Scientist: The target is a probable ferredoxin from Blastopirellula, and the binder is a nanobody. Both chains are numbered sequentially from their first residue.
Target sequence: MPNWVRVAAISEVPADGGLERVVAGRIIGLFCVDDRYFAIDGICAHQGGPVGKGGICGAIVTCPWHGWQYDVTSGKHELSEIRQQTFPVERRGDDLFVDMEERS
Starting design: QVQLQESGGGLVQPGGSLRLSCAASGSIFRINTSGWYRQTPGNQRELVATIYYGGFTEYADSLKGRFTISRENAENTVYLQMNSLKPEDTAIYYCKYRIVTEDLEYYEYWGQGTQVTVSS

Colleague: Everything said here about structure or binding is computed, and none of it has been measured.

Scientist: The first trial is Y106N. Y106 is in CDR3, the third binding loop, where its side chain hydrogen-bonds to the backbone of the target's G48 and its ring lies against the target's W65. What does asparagine do?

Colleague: Y106N is predicted to bind far worse, so the starting design remains the working design. The model finds no dependable placement for N106. Asparagine is polar but has no aromatic ring to set against W65, which probably accounts for much of the loss.

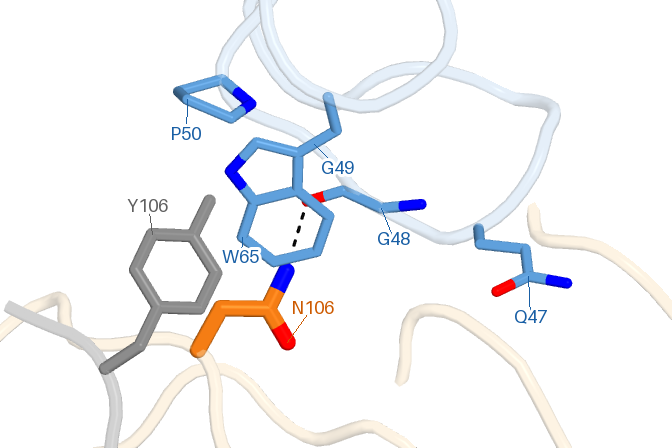
Close-up of Y106N with target residues Q47, G48, G49, P50 and W65; the old side chain is gray, the new one orange and the target blue. The close-ups each come from a single predicted structure, whose polar contacts are dashed; the text counts only contacts that most of the models share.

Scientist: Next is N32R, in CDR1, the first binding loop. N32's side chain hydrogen-bonds to the backbone of the target's G48. Does arginine suit that spot?

Colleague: With R32, the design is predicted to bind far better, and it becomes the working design. R32 hydrogen-bonds to the backbone of both Q47 and G48 and also rests against G48 and W65. A longer side chain with more hydrogen-bonding groups likely explains the wider reach. Nearby, T33 now touches Q47, while Y106 gives up its hydrogen bond to G48 but keeps W65.

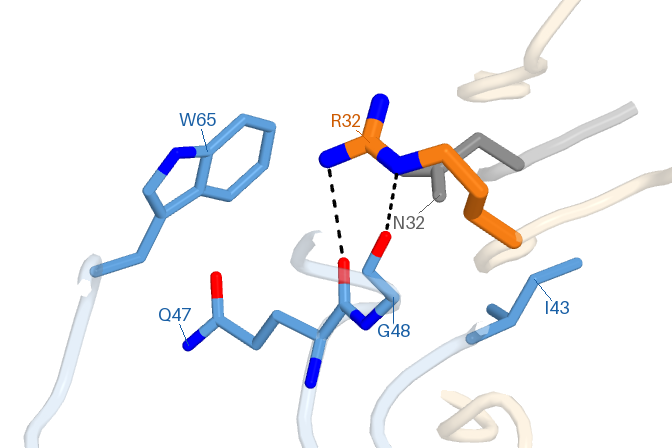
Close-up of N32R with target residues I43, Q47, G48 and W65.

Scientist: Staying at that position, the trial is R32W. It exchanges the arginine, with its contacts to Q47, G48 and W65, for a large aromatic side chain.

Colleague: That is predicted to bind far worse, and R32 stays. W32 has no reliable pose. Tryptophan is bulky and lacks arginine's charge and most of its hydrogen-bonding capacity, so it probably cannot stand in for it here.

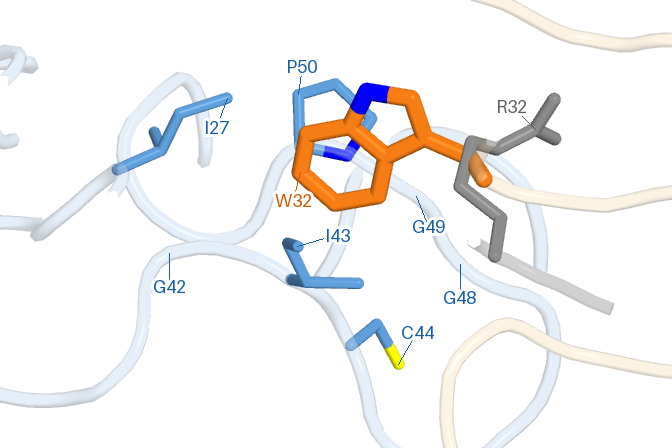
Close-up of R32W with target residues I27, G42, I43, C44, G48, G49 and P50.

Scientist: Back to CDR3 with Y106M. In the working design, Y106 lies against the target's W65. Methionine is also large and fairly greasy, but flexible and not aromatic.

Colleague: The prediction is again far worse binding, and the working design is unchanged. M106 isn't placed with any confidence. Bulk without an aromatic ring is apparently not enough beside W65.

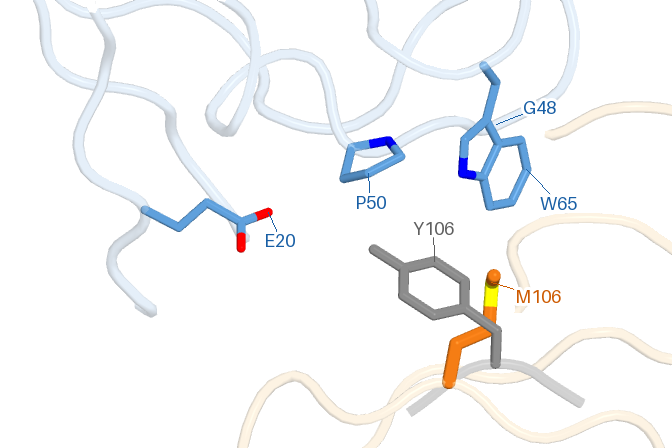
Close-up of Y106M with target residues E20, G48, P50 and W65.

Scientist: Now L104V, also in CDR3. L104 sits against the target's E20, V22 and I27. Valine is still greasy, but shorter.

Colleague: This one is predicted to bind better, so V104 is carried forward. V104 keeps E20 and I27 but no longer touches V22. The contacts alone don't explain a gain; perhaps the smaller side chain simply fits with less crowding.

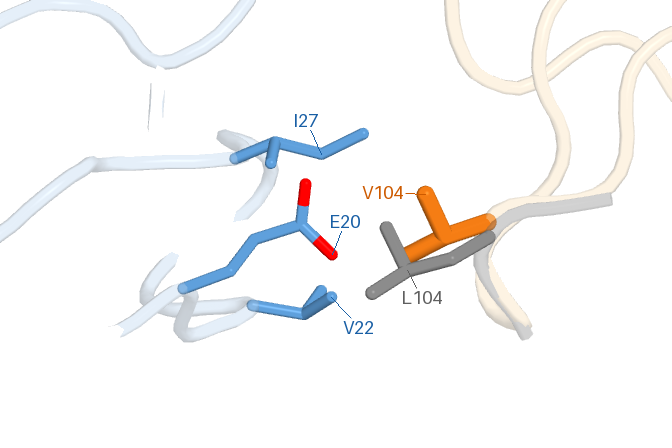
Close-up of L104V with target residues E20, V22 and I27.

Scientist: The next trial makes two replacements together, F29L in CDR1 and R98P in CDR3. F29 packs against the target's V22, G25, R26 and I27, while R98 hydrogen-bonds to Q47.

Colleague: Together they are predicted to bind far worse, and both are dropped. Neither L29 nor P98 has a trustworthy position. Leucine loses the aromatic ring and proline cannot make the side-chain hydrogen bond, but this trial can't say which change does the damage.

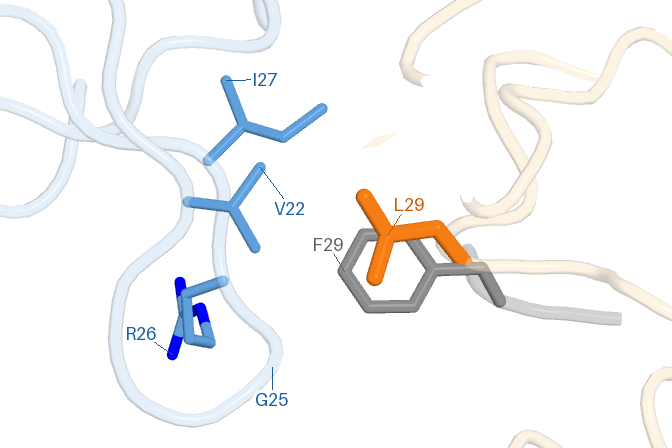
Close-up of F29L with target residues V22, G25, R26 and I27.

Scientist: Y106F is a finer test. It keeps the ring that lies against W65 and removes only the tyrosine's hydroxyl.

Colleague: Even so, it is predicted to bind far worse, and Y106 stays. F106 gets no confident placement. The hydroxyl seems to matter, yet the working design shows no hydrogen bond from it to the target, so the contacts leave this result unexplained.

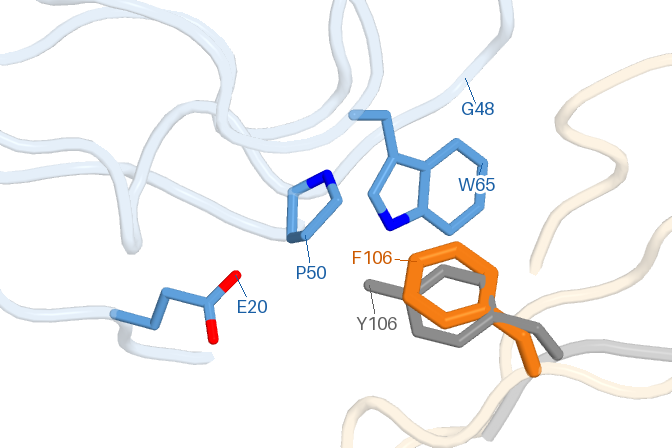
Close-up of Y106F with target residues E20, G48, P50 and W65.

Scientist: Over to CDR2, the second binding loop, for G54K. G54 has no side chain, and its backbone hydrogen-bonds with the backbone of the target's A45.

Colleague: G54K is predicted to bind far worse and is not kept. K54 can't be placed reliably. A long, charged side chain probably doesn't fit where two backbones run this close.

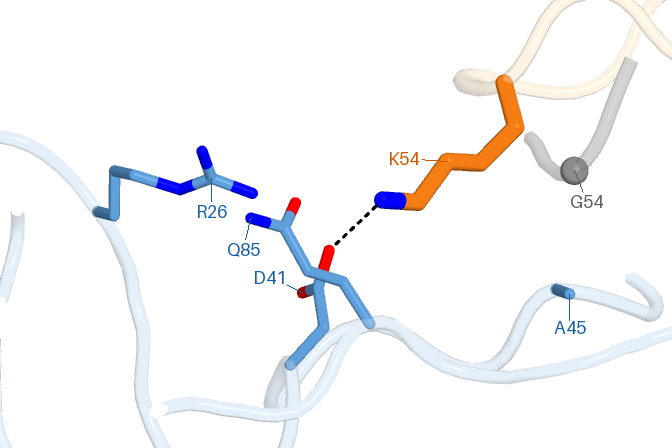
Close-up of G54K with target residues R26, D41, A45 and Q85.

Scientist: The next trial pairs R30L in CDR1 with G54A in CDR2. R30 hydrogen-bonds to the backbone of the target's G25 and touches I43, though it also sits near the like-charged R26. G54 has the backbone pairing with A45.

Colleague: The pair is predicted to bind far worse, so the working design holds. L30 does find R26, I27 and I43. A54 touches A45, but the backbone pairing there is gone, and neighboring Y53 loses its backbone hydrogen bonds to A45 and H46. Even alanine's small methyl group may be too much at 54, though R30L could share the blame.

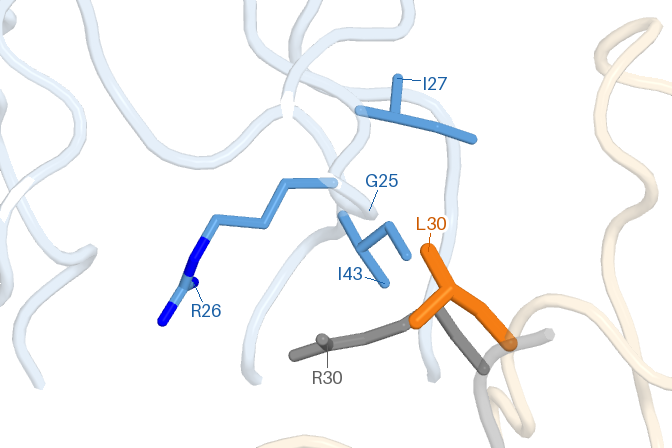
Close-up of R30L with target residues G25, R26, I27 and I43.

Scientist: E102F is next, in CDR3. E102 only grazes the target's V22, so this swaps a charged side chain at the edge of the contact for a large greasy one.

Colleague: It is predicted to bind far worse, and E102 stays. F102 makes no lasting contact with the target, and V104 loses its touch on E20. Those small changes don't account for so large a drop.

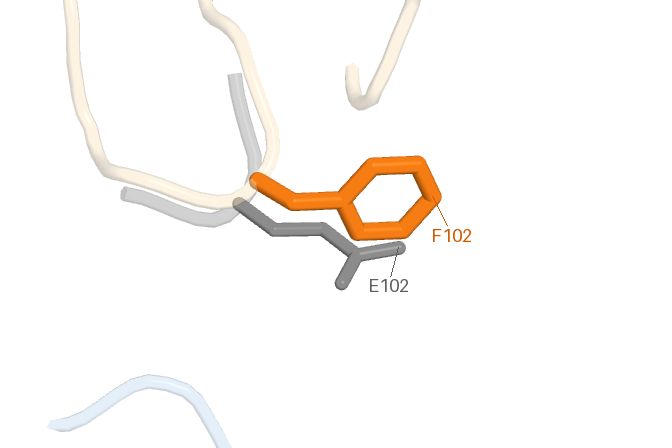
Close-up of E102F; no target residue is close enough to be drawn.

Scientist: Another pair: R30I in CDR1 and F56P in CDR2. R30 has the contacts already described, with G25 and I43. F56 packs against the target's A45, H46, W68 and I82.

Colleague: Far worse binding is predicted, and neither is kept. I30 touches only I27, and P56 keeps only I82 of F56's four partners. Losing a broad aromatic surface at 56 is a plausible cause, but the two replacements aren't separated.

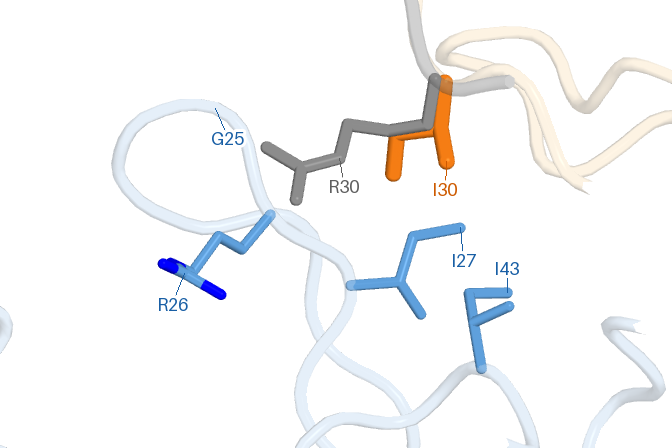
Close-up of R30I with target residues G25, R26, I27 and I43.

Scientist: R32P returns to CDR1. R32 still hydrogen-bonds to the backbone of Q47 and G48 and lies against G48 and W65.

Colleague: Proline there is predicted to bind far worse, so R32 remains. P32 touches I43 and G48 but has no side-chain group for hydrogen bonding. T33, R98 and Y106 pick up some contacts with Q47, W65 and G48, while Y53 loses ground at A45. The new contacts evidently don't make up for the arginine.

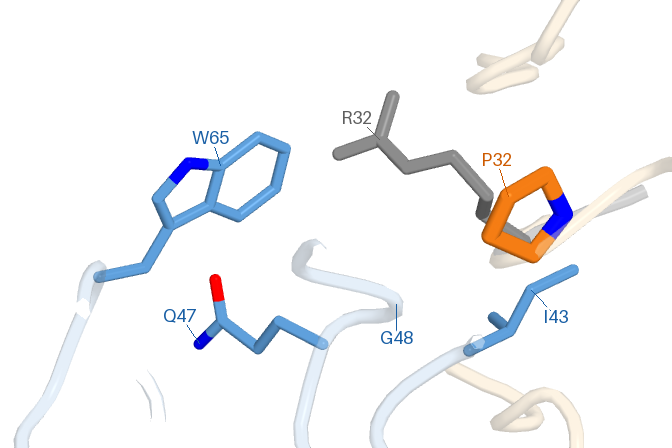
Close-up of R32P with target residues I43, Q47, G48 and W65.

Scientist: Next come Y53I in CDR2 and R98Y in CDR3, together. Y53's side chain hydrogen-bonds to the target's D41 and packs around D41, I43, C44 and A45, and its backbone pairs with A45 and H46. R98 hydrogen-bonds to Q47.

Colleague: This pair is predicted to bind far worse and goes no further. Neither new residue has a pose worth trusting. Isoleucine cannot hydrogen-bond to D41 through its side chain, which may be part of it, but R98Y changes at the same time.

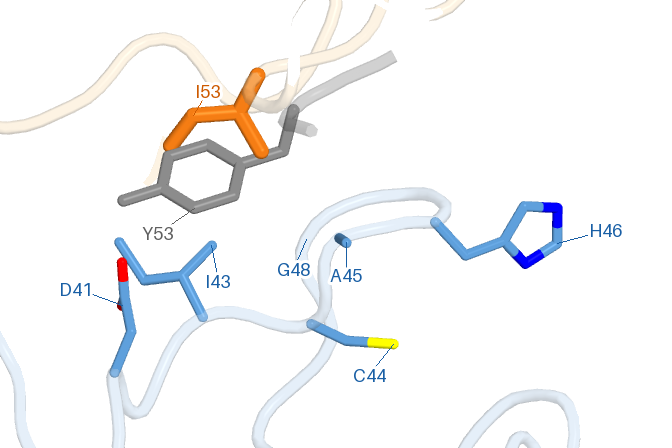
Close-up of Y53I, laid onto the earlier design's pose, with target residues D41, I43, C44, A45, H46 and G48.

Scientist: Then Y52R in CDR2 with Y106T in CDR3. Y52 packs against the target's H46 and Q47, and Y106 against W65.

Colleague: The design is predicted to bind far worse with both, and the working design stands. R52 and T106 both lack a confident position. Threonine has no ring for W65, and other replacements of Y106 fail on their own, so Y106T could be enough to cause this. What Y52R contributes is unknown.

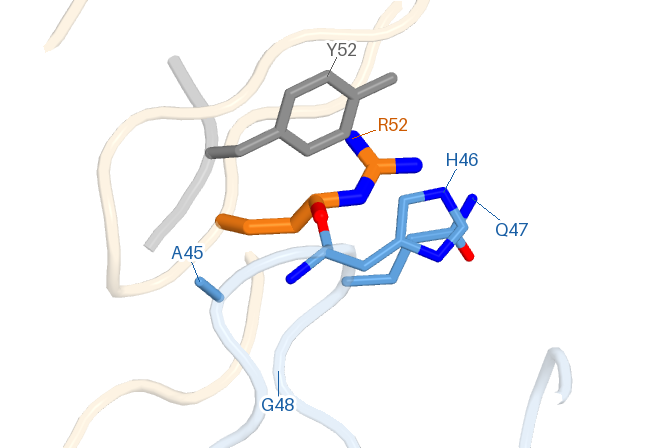
Close-up of Y52R with target residues A45, H46, Q47 and G48.

Scientist: R32L in CDR1 is now combined with V100I in CDR3. R32 has its hydrogen bonds to Q47 and G48, and V100 packs against the target's I27.

Colleague: The combination is predicted to bind worse, though not drastically, and it is set aside. L32 rests on I43 and G48 without the hydrogen bonds, which probably hurts. I100 still meets I27, while V104 loses it. V100I's own effect can't be read from this.

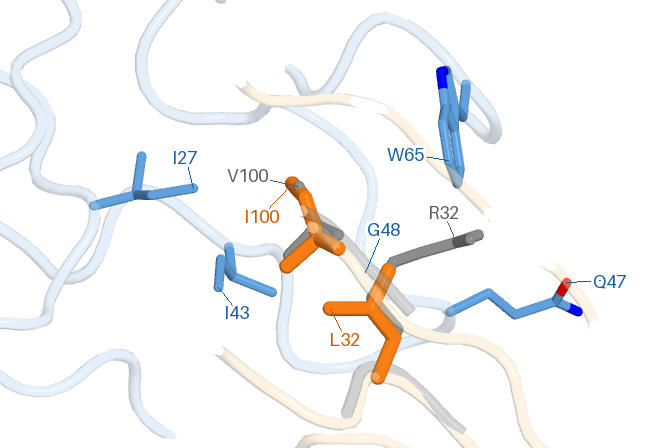
Close-up of R32L and V100I with target residues I27, I43, Q47, G48 and W65.

Scientist: G54S puts a small polar side chain on the CDR2 glycine that pairs with A45's backbone.

Colleague: It too is predicted to bind far worse, and G54 stays. S54 has no reliable placement. Serine is small, so there is probably very little room for any side chain here.

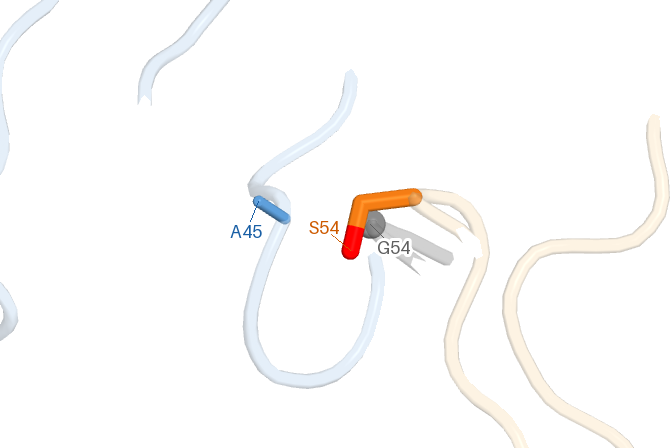
Close-up of G54S with target residue A45.

Scientist: Y53L tests the CDR2 tyrosine alone, with its hydrogen bond to D41, its packing from D41 to A45 and its backbone pairing.

Colleague: On its own, Y53L is predicted to bind far worse, and Y53 is retained. L53 can't be positioned with confidence. Leucine is greasy but has neither the ring nor the hydroxyl, so it likely can't cover both of tyrosine's roles.

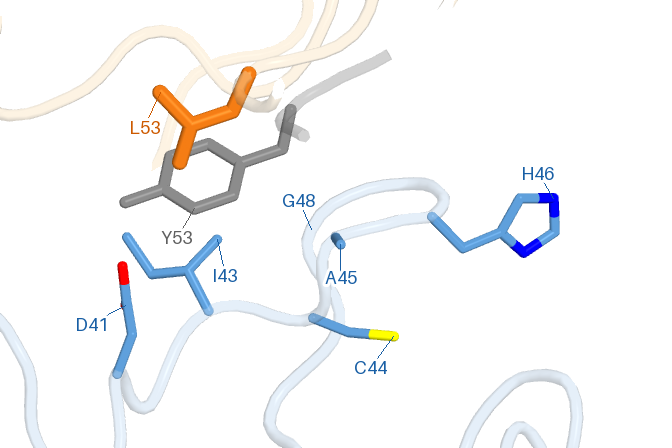
Close-up of Y53L, laid onto the earlier design's pose, with target residues D41, I43, C44, A45, H46 and G48.

Scientist: Last, Y52F in CDR2 together with R98K in CDR3. Y52 packs against H46 and Q47, and R98 hydrogen-bonds to Q47.

Colleague: This pair is predicted to bind better and becomes the working design. F52 still packs against H46 and Q47, and K98 still hydrogen-bonds to Q47. Both replacements are conservative, which fits the contacts surviving, but nothing listed explains the gain or says which one brings it.

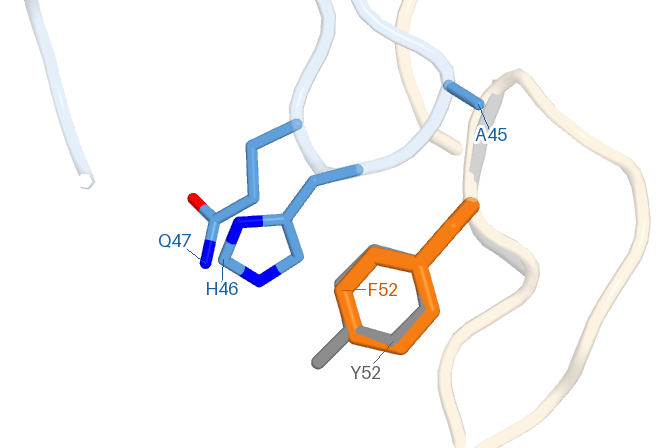
Close-up of Y52F with target residues A45, H46 and Q47.

Scientist: So which design ends up best, and what does it carry?

Colleague: The best is this last one, with N32R, L104V, Y52F and R98K. It is predicted to bind far better than the starting design.
Final design: QVQLQESGGGLVQPGGSLRLSCAASGSIFRIRTSGWYRQTPGNQRELVATIFYGGFTEYADSLKGRFTISRENAENTVYLQMNSLKPEDTAIYYCKYKIVTEDVEYYEYWGQGTQVTVSS

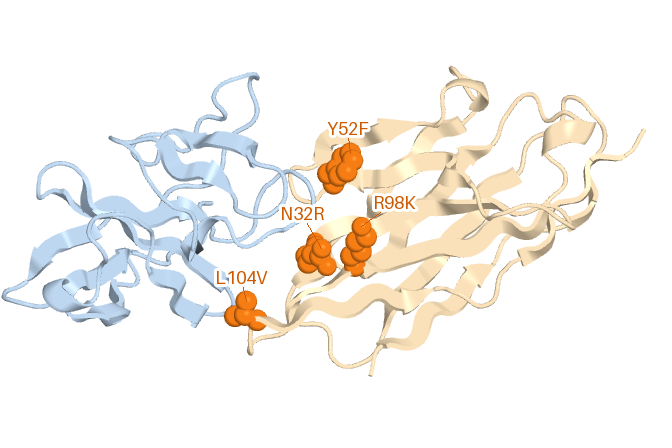
The whole final complex, with the target pale blue, the binder pale orange and the side chains that differ from the start as orange spheres.

Scientist: What does this target want from a binder, then?

Colleague: The predictions favor arginine at 32, reaching the Q47–G48 backbone and W65. Asparagine, tryptophan and proline all do worse there, as does leucine in its pair, so a side chain rich in hydrogen-bonding groups looks best.

They favor tyrosine at 106 beside W65. Asparagine, methionine and even phenylalanine fail there, so both ring and hydroxyl seem needed, although the hydroxyl's role is unclear. Tyrosine also suits 53, where it combines packing with a hydrogen bond to D41; leucine alone fails.

Position 54 should stay glycine, next to A45. Lysine and serine each fail alone, and alanine fails in a pair.

Toward I27, the predictions favor a compact greasy side chain at 104, with valine ahead of leucine. At 52 and 98, phenylalanine and lysine do well together, keeping an aromatic ring by H46 and Q47 and a hydrogen bond to Q47.

F29 and F56 offer broad aromatic packing and are best left alone, though each was only changed alongside another residue. R30 is equally unresolved. At 102, avoid a large greasy side chain: phenylalanine finds nothing steady to hold, and predicted binding falls sharply.